# Side-chain swaps in a nanobody against tropomodulin

The target is tropomodulin, or possibly one domain of it, from Didymodactylos carnosus. The site spans a helical stretch from its fifth to its seventeenth residue, along with the loops and short strand that follow.

Target sequence: MVDNAFEKAIAKFANELKEHKTLTELDLVSNQISAREGEALAEALTVNNTLTQLHLGNNEIFDRGCEALAEALKVNNTLTKLYLAENRITETRGEALAEALKVNTTRTQPDICKTY

The binder is a 125-residue nanobody, whose variable loops are called CDR1, CDR2 and CDR3.

Starting sequence: DVQLVESGGGLVNPGGSLRLSCAASGRNLSAWIMGWFRQAPGKEREFVVAIFADGTTDDAVSLEGRFTISRDNAKNTVYLQINSLRPEDTAVYYCASLLTLRPERARNPENYDYWGQGTLVTVSS

Folding the sequences together gives this model.
């Protein structure tokens, strides 16, 4: 447990996102988002129905955060683009996310399968 | 962790200008609201101006547009340009950061997550 203040700020922000009605694109590239913080954002996606693009490249989501996002996308039908390049995600977990995206027929080429 | 460090304060004559800087380190704050507050001797900390992630700003009306915020995300730094300085602008100026989707929260210092140590601006009388 290293950065409780930042984790709390992200959790508060994720709770706000659940009920936000107008935001369609969220850019959190290079914000050192952790796996646990990624889980909070994933939970928000299970409720939010207006966000269509989420940029999470160059963070520290890892497989754990990726799995949470994949589970959220099984129920979220509004997010069409999810960018996760450079998040230390293994190929196996990237495949789980890609499977969740196939539920939506309008999905195209998400940038999700890059690891360090 | 996140650190905010203000600089650029000093002694100036009435009518002069100063540019304050706030360098952030530890994390990229490009998605964060960045705000400037000030505290004059014997007074409570008061809101000056904030800049949102999309580049829009919220300025305290009582300051009549003399305070302009800008940000350089590549340097993880925000600036406060202070023009037409008056003796009542004498205060310690603080930089702060807040992550929220509720823009109205930017005016209340109690909502901010991180604060700098402050830089003193003194306007001679």
């Amino acid at each position: 447990m290293v950065d409780n203040a930042f984790e709390k700020a992200i959790a508060k922000f994720a709770n706000e996102l659940k009920e936000h009605k107008t935001l369609t694109e969220l850019d959190l590239v290079s914000n050192q988002i952790s796996a646990r913080e990624g889980e909070a954002l994933a939970e928000a996606l299970t409720v939010n129905n207006t966000l269509t693009q989420l940029h999470l490249g160059n963070n520290e989501i890892f497989d754990r955060g990726c799995e949470a996002l994949a589970e959220a996308l099984k129920v979220n039908n509004t997010l069409t683009k999810l960018y996760l390049a450079e998040n230390r995600i293994t190929e196996t977990r990237g495949e789980a996310l890609a499977e969740a995206l196939k539920v939506n027929t309008t999905r195209t080429q998400p940038d999700i399968c890059k690891t360090y | 962790d996140v650190q905010l460090v203000e600089s650029g304060g000093g002694l100036v004559n009435p009518g002069g200008s100063l540019r304050l800087s706030c360098a952030a380190s530890g994390r990229n704050l490009s998605a964060w609201i960045m705000g400037w507050f000030r505290q004059a001797p014997g007074k409570e900390r008061e809101f000056v101006v904030a800049i949102f992630a999309d580049g829009t700003t919220d300025d305290a009306v009582s300051l009549e547009g003399r305070f302009t915020i800008s940000r350089d995300n590549a340097k993880n730094t925000v600036y406060l340009q202070i023009n037409s300085l008056r003796p009542e602008d004498t205060a310690v100026y603080y930089c702060a950061s807040l992550l929220t989707l509720r823009p109205e929260r930017a005016r209340n210092p109690e909502n901010y997550d991180y604060w700098g140590q402050g830089t003193l601006v003194t306007v001679s009388s």

Both chains are numbered sequentially, without an antibody numbering scheme. All structures here are computed, so every effect on binding is a prediction, not a measurement. Each trial swaps binder residues in the working design, the best one so far.

## Trial 1: Arg27Leu

Q: In CDR1, Arg27 rests against the target's Phe6 and Gln32, hydrogen-bonds to the Gln32 backbone and forms a salt bridge with Glu37. In your opinion, does Arg27Leu push predicted affinity up or down?

A: Neither direction, it seems, so the swap is dropped. Leucine only grazes the target's Asn31, but the binder's Asn28 and Trp32 gain hydrogen bonds to the target's Val29 backbone and Asn31, respectively. These may offset the loss.

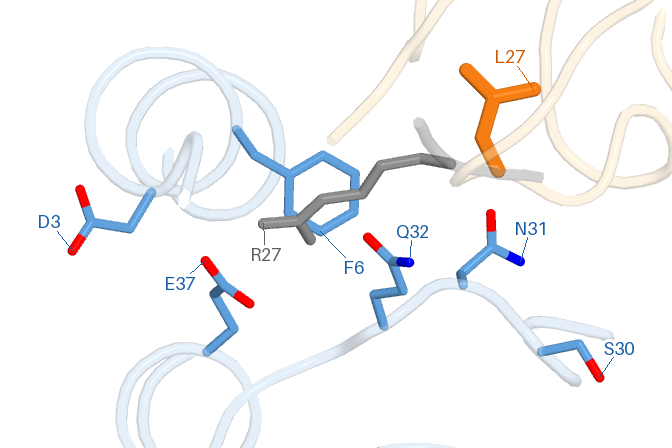
Arg27Leu near target Phe6, Asn31, Gln32 and Glu37, with the old side chain gray, the new one orange and target residues blue. Dashes in these pictures mark polar contacts in a single prediction; the text counts only contacts that most of the models share.

## Trial 2: Arg27His/Tyr114Phe

Q: Arg27 still contacts the target's Phe6, Gln32 and Glu37. Tyr114, in CDR3, lies against the target's Ala5 and Phe6 and hydrogen-bonds to the Phe6 backbone. Would Arg27His/Tyr114Phe be preferred over the working design?

A: Yes, it is predicted to bind better and becomes the working design. His27 makes only glancing contact, while Phe114 keeps the packing without the hydrogen bond. The binder's Asn28 and Trp32 gain the same bonds as in trial 1, and its Leu99 leaves the target's Ile10. This trial alone cannot assign the credit.

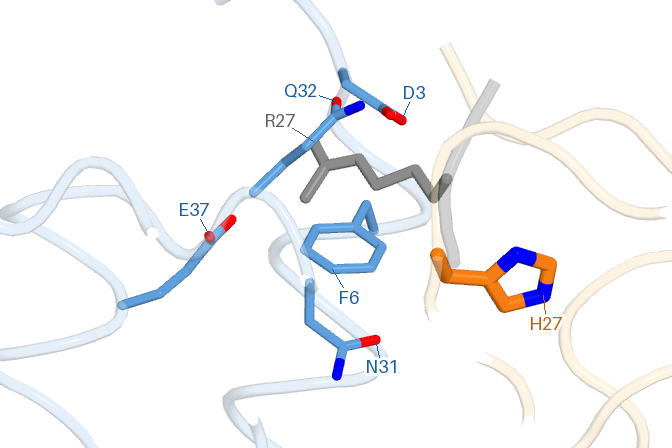
Arg27His near target Phe6, Asn31, Gln32 and Glu37.

## Trial 3: Leu98Tyr/Leu101Ala/Arg105Phe/Asn111Arg

Q: In CDR3, Leu98 and Asn111 brush the target's Lys12, and Arg105 pairs with its Glu16. Leu101 nestles against the target's Phe13, Glu16, Leu17 and His20. Estimate whether these swaps improve, impair or maintain binding.

A: They likely impair it severely and are dropped. Tyr98 and Phe105 find no lasting contact, while Arg111's backbone bonds to Lys12. Ala101 keeps leucine's neighbors and adds a backbone bond to His20, but its methyl group probably fills the space poorly. Any of the swaps could contribute.

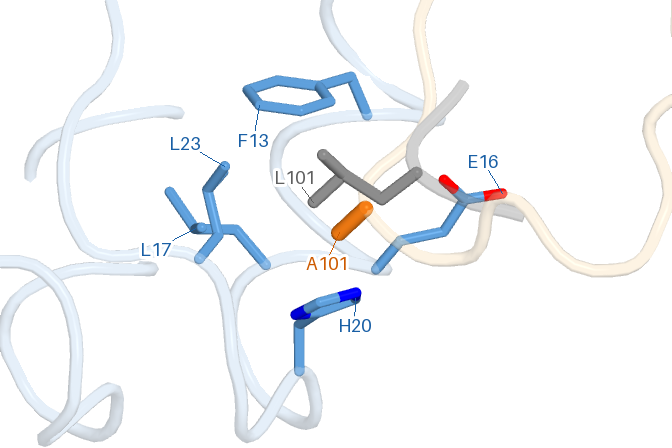
Leu101Ala among target Phe13, Glu16, Leu17, His20 and Leu23.

## Trial 4: Phe114Tyr

Q: Phe114 sits against the target's Ala5 and Phe6. Up, down or flat: how does restoring tyrosine affect predicted binding?

A: Down, so Phe114 stays. Tyrosine keeps the packing and regains its hydrogen bond to the Phe6 backbone. That bond may not repay the cost of taking a hydroxyl out of water at a nonpolar patch. This lone swap suggests that Phe114 helps in trial 2.

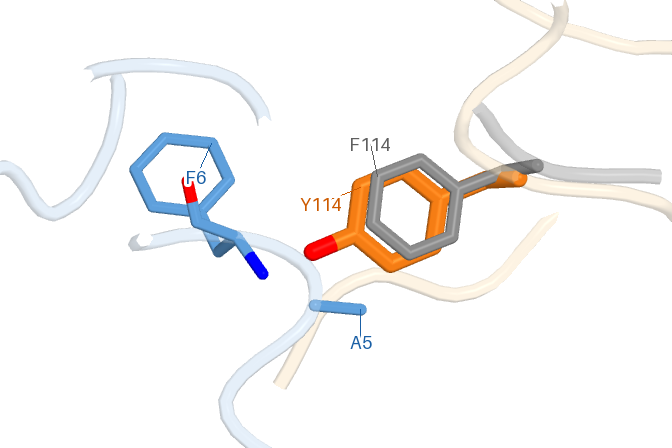
Phe114Tyr beside target Ala5 and Phe6.

## Trial 5: His27Arg/Thr56Ser/Thr100Ser/Arg105Leu

Q: His27 skims the target's Phe6, Ser30 and Asn31, and Thr56 in CDR2 has no stable contact. Thr100 hydrogen-bonds to the target's Glu16, with which Arg105 forms a salt bridge. Do you expect these swaps to raise or lower affinity?

A: Predicted affinity rises, and all four are carried forward. Arg27 recovers its original contacts, Ser56 stays clear of the target and Ser100 keeps the Glu16 bond. The binder's Leu99 gains packing against the target's Phe6, Ala9 and Ile10, while its Asn28 loses the Val29 bond. Leu105 hardly reaches Glu16, so that salt bridge appears dispensable. No single swap can be credited.

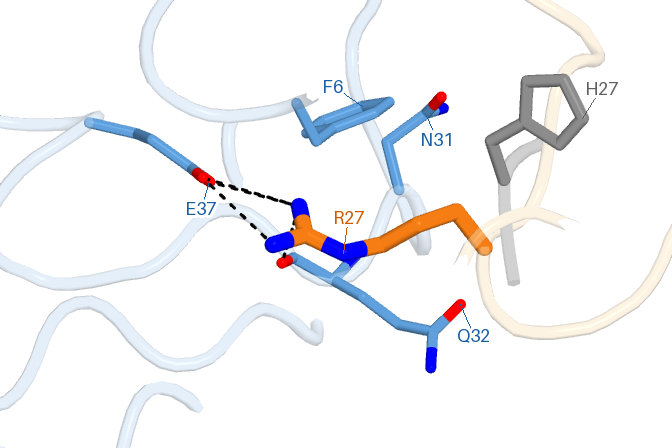
His27Arg near target Phe6, Asn31, Gln32 and Glu37.

## Trial 6: Trp32Phe/Leu101Phe

Q: Trp32, in CDR1, covers the target's Phe6, Ile10, Phe13 and Leu28 and hydrogen-bonds to its Asn31. Leu101 meets the target's Phe13, Glu16, Leu17, His20 and Leu23. Would phenylalanine at both positions be preferred?

A: No, the working design is predicted to bind far better and stays. Phe32 keeps the packing but lacks the ring NH needed for the Asn31 bond. Phe101 keeps its neighbors and also reaches the target's Leu26, and the binder's Asn28 regains its Val29 bond. Losing the Asn31 bond or crowding position 101 could be responsible.

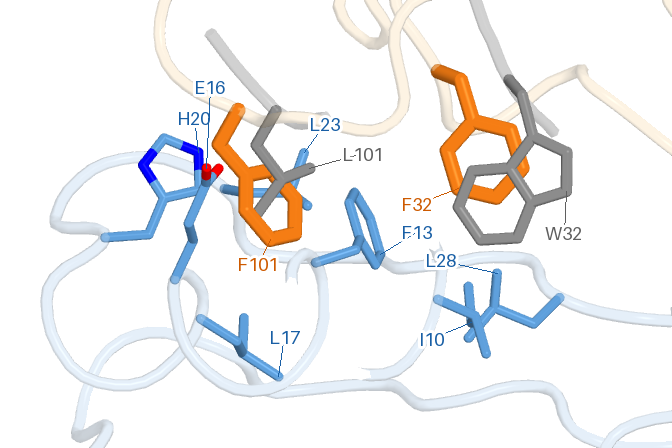
Trp32Phe/Leu101Phe with target Ile10, Phe13, Leu17, His20 and Leu28.

## Trial 7: Ala53Pro

Q: Ala53, in CDR2, makes no lasting contact with the target. Is proline likely to improve, impair or maintain binding?

A: It likely maintains it and is not adopted. Pro53 also stays off the target, and the loop apparently tolerates its rigid ring.

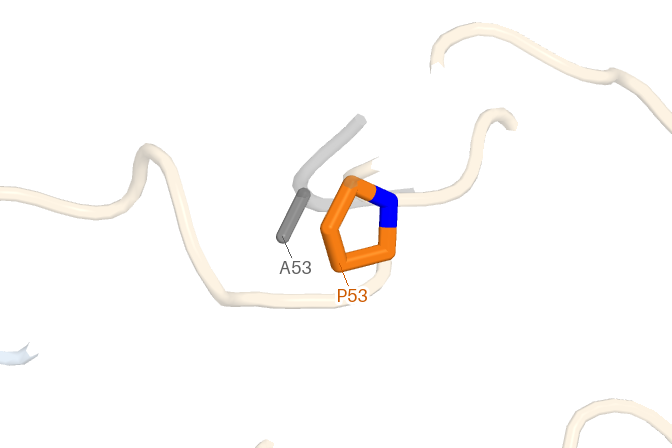
Ala53Pro, with no target residue close enough to be drawn.

## Trial 8: Ala31Gly/Ser100Pro

Q: Ala31, in CDR1, lightly touches the target's Asp27, Leu28 and Asn31, and Ser100 hydrogen-bonds to its Glu16. Does this pair send predicted binding up, down or neither way?

A: Sharply down, and it is discarded. The variant has no reliably modeled position on the target, so its contacts are unknown. Proline lacks both a hydroxyl and a backbone NH to offer Glu16, and glycine may loosen CDR1.

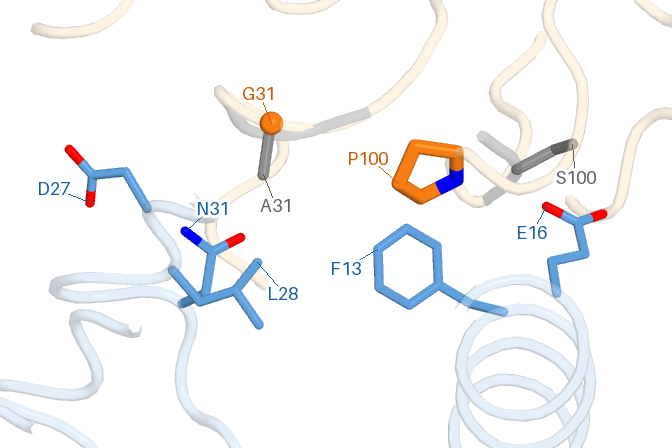
Ala31Gly/Ser100Pro laid onto the working design's pose, near target Phe13, Glu16, Asp27, Leu28 and Asn31.

## Trial 9: Arg102Val

Q: Arg102, in CDR3, leans against the target's Glu16. Which way do you think Arg102Val pushes predicted affinity?

A: Up, and Val102 joins the working design. Valine keeps the Glu16 packing, and the backbone of the binder's Leu99 gains a hydrogen bond to the target's Lys12. Arginine makes no salt bridge here, so a compact, branched side chain may do the same job while steadying the loop.

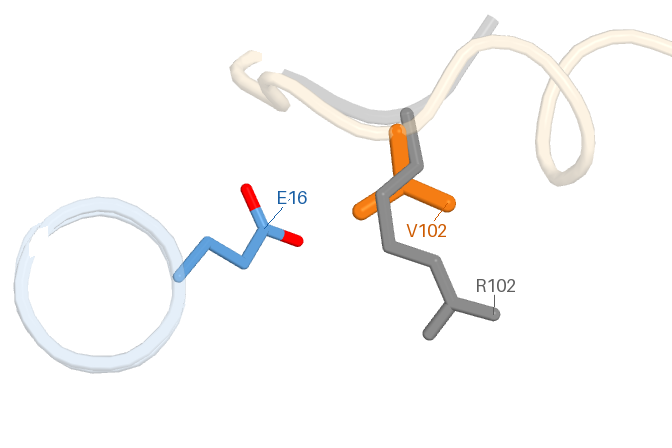
Arg102Val beside target Glu16.

## Trial 10: Arg27Asn/Leu98Met

Q: Arg27 now rests on the target's Phe6 and Asn31 and bonds to the Asn31 backbone. Leu98 grazes the target's Lys12. Would Arg27Asn/Leu98Met be preferred for engaging the target?

A: No, it is predicted to bind much worse and is dropped. Asn27 hydrogen-bonds to Asn31 and Gln32 but leaves Phe6, while Met98 still only grazes Lys12. The binder's Leu99 loses its Ala9 packing and Lys12 bond. Since position 27 tolerates leucine in trial 1, a shift in CDR3 may contribute, though the swaps are not separated.

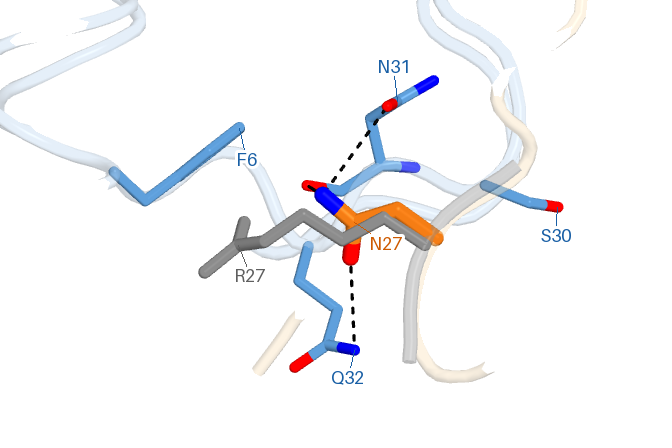
Arg27Asn near target Phe6, Ser30, Asn31 and Gln32.

## Trial 11: Gly26Arg/Arg27Lys/Trp32Tyr/Leu99Glu

Q: The backbone of Gly26, in CDR1, bonds to the target's Gln32, while Arg27 and Trp32 both engage its Phe6 and Asn31. Leu99 lies across the target's Phe6, Ala9, Ile10 and Phe13. Estimate whether these swaps improve, impair or maintain binding.

A: They likely impair it greatly and are discarded. No dependable binding arrangement emerges. Placing glutamate's charge against a hydrophobic helix face is a plausible cause, but the CDR1 swaps may matter too.

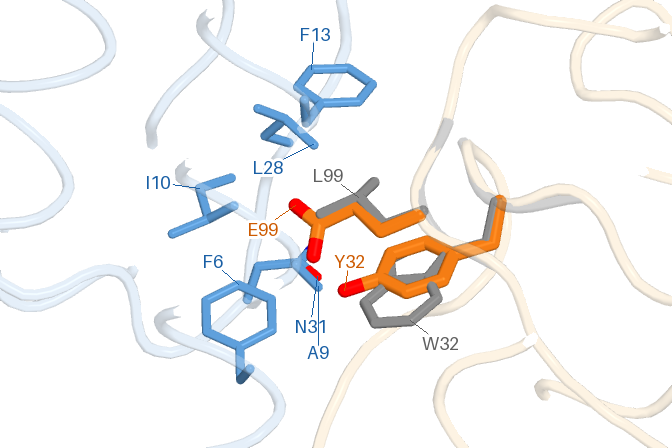
Trp32Tyr/Leu99Glu laid onto the working design's pose, near target Phe6, Ala9, Ile10, Phe13 and Asn31.

## Trial 12: Ser100Asp/Leu101Tyr

Q: Ser100 and the Leu101 backbone both bond to the target's Glu16, and the leucine side chain sits among its Phe13, Leu17, His20 and Leu23. Up, down or flat: what is predicted for this pair?

A: Far down, so neither is kept. Asp100 touches Phe13 but brings a negative charge close to Glu16. Tyr101 gives up most of leucine's neighbors, lying against the target's Phe13 and Leu26 and bonding to its Asp27 backbone. CDR1 contacts also shift. Repulsion and an oversized ring are both plausible causes.

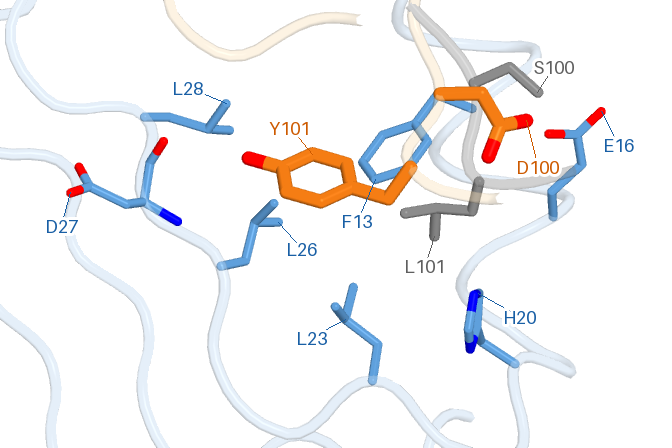
Ser100Asp/Leu101Tyr with target Phe13, Glu16, His20, Leu26 and Asp27.

## Trial 13: Gly26Tyr/Ser100Gly

Q: Gly26 bonds through its backbone to the target's Gln32, and Ser100 bonds to its Glu16. Would you expect Gly26Tyr/Ser100Gly to push affinity up or down?

A: The prediction is down, and the pair is dropped. Tyr26 preserves the backbone bond, but Gly100 only brushes Phe13 and Glu16. The binder's Leu99 loses its bond to the target's Lys12, which forms a salt bridge with the binder's Asp113 instead. The missing hydroxyl at 100 is a reasonable, unproven suspect.

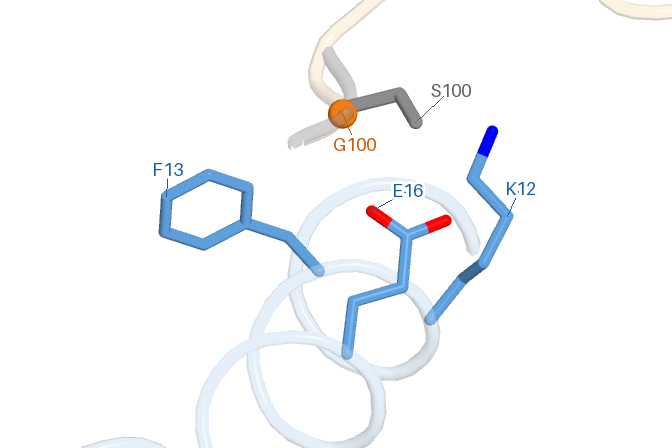
Ser100Gly near target Lys12, Phe13 and Glu16.

## Trial 14: Leu99Gly/Ser100Thr/Asp113Glu/Phe114Leu

Q: Leu99 spans the target's Phe6, Ala9, Ile10 and Phe13, and Ser100 bonds to its Glu16. Asp113 rests on the target's Ala9, and Phe114 on its Ala5 and Phe6. Would this CDR3 variant be preferred?

A: No; neither is predicted to bind better, and the working design stays. Gly99 and Glu113 keep only faint contact, Thr100 retains the Glu16 bond and Leu114 holds on to Phe6. The binder's Val2 and Leu29 now reach Phe6 too, although its Gly26 and Trp32 lose their hydrogen bonds. Repacking may compensate, but the contacts do not fully explain this tolerance.

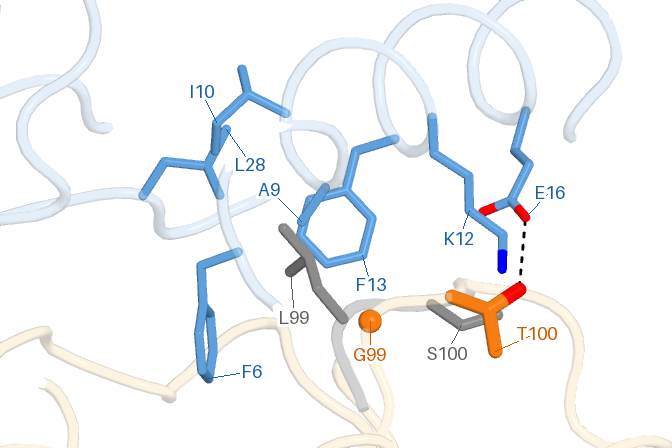
Leu99Gly/Ser100Thr with target Phe6, Ala9, Ile10, Phe13 and Glu16.

## Trial 15: Asp113Glu

Q: Asp113 lies against the target's Ala9. Is this swap alone likely to improve, impair or maintain binding?

A: It likely maintains it, and Asp113 stays. Glutamate offers the same charge and the same Ala9 contact, so its extra length seems to add nothing.

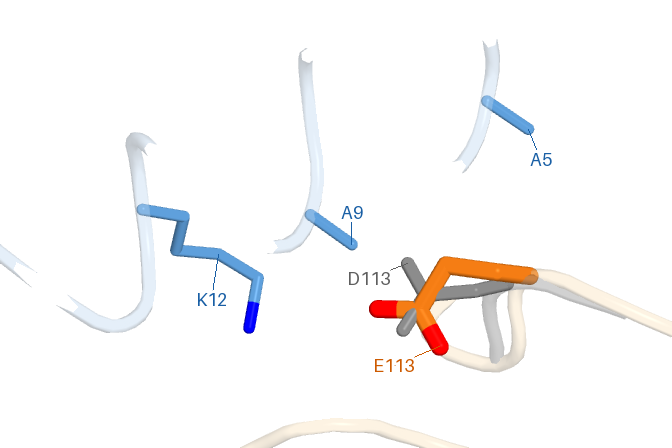
Asp113Glu near target Ala5, Ala9 and Lys12.

## Trial 16: Ala31Glu/Val102Asn

Q: Ala31 sits at the edge of the target's Asp27 and Leu28, and Val102 presses against its Glu16. Up, down or flat: how does this pair affect predicted binding?

A: Steeply down, so it is dropped. Glu31 puts a like charge beside Asp27, and Asn102 largely loses the Glu16 packing. The binder's Gly26 loses its bond, while its Arg27 moves from the target's Asn31 to Gln32 and Glu37. Repulsion and poorer packing may both contribute.

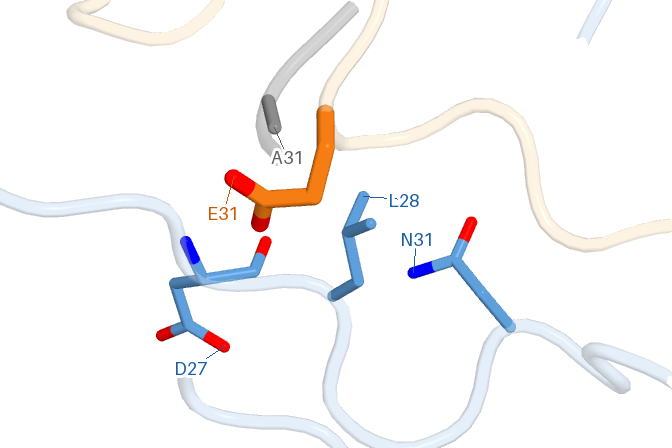
Ala31Glu near target Asp27, Leu28 and Asn31.

## The resulting design

The best design comes from trial 9 and differs from the start by Thr56Ser/Thr100Ser/Arg102Val/Arg105Leu/Tyr114Phe. Its interface is modeled with confidence, and it is predicted to bind far better than the starting nanobody.

Final sequence: DVQLVESGGGLVNPGGSLRLSCAASGRNLSAWIMGWFRQAPGKEREFVVAIFADGSTDDAVSLEGRFTISRDNAKNTVYLQINSLRPEDTAVYYCASLLSLVPELARNPENYDFWGQGTLVTVSS

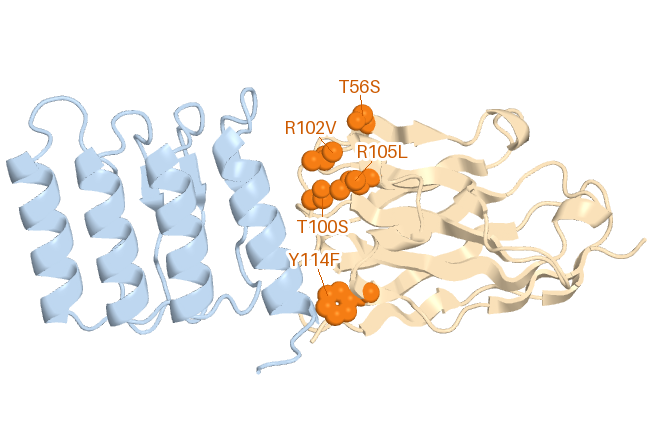
The final complex, with the target pale blue, the binder pale orange and side chains that differ from the start as orange spheres.

## What this target wants from a binder

The predictions favor nonpolar side chains along the target's helix and hydrogen bonds at its margins. In CDR3, they favor leucine at 101 against the target's Phe13, Leu17, His20 and Leu23, serine or threonine at 100 to bond with Glu16, and valine at 102. Phenylalanine at 114 is preferred to tyrosine beside the target's Ala5 and Phe6. The binder's Leu99 covers the helix between these patches, although glycine is tolerated there in one combination.

In CDR1, Arg27 and Trp32 engage the target's Phe6 and Asn31, while Gly26 and Asn28 hold its loop through backbone bonds. Position 27 allows some variation, whereas both variants that replace Trp32 fare poorly.

The predictions argue against acidic residues at binder positions 31, 99 and 100, losing the hydroxyl at 100, and alanine or aromatic rings at 101. These warnings come from combined swaps, so each remains an inference. Added hydrogen bonds or salt bridges do not by themselves ensure better predicted binding.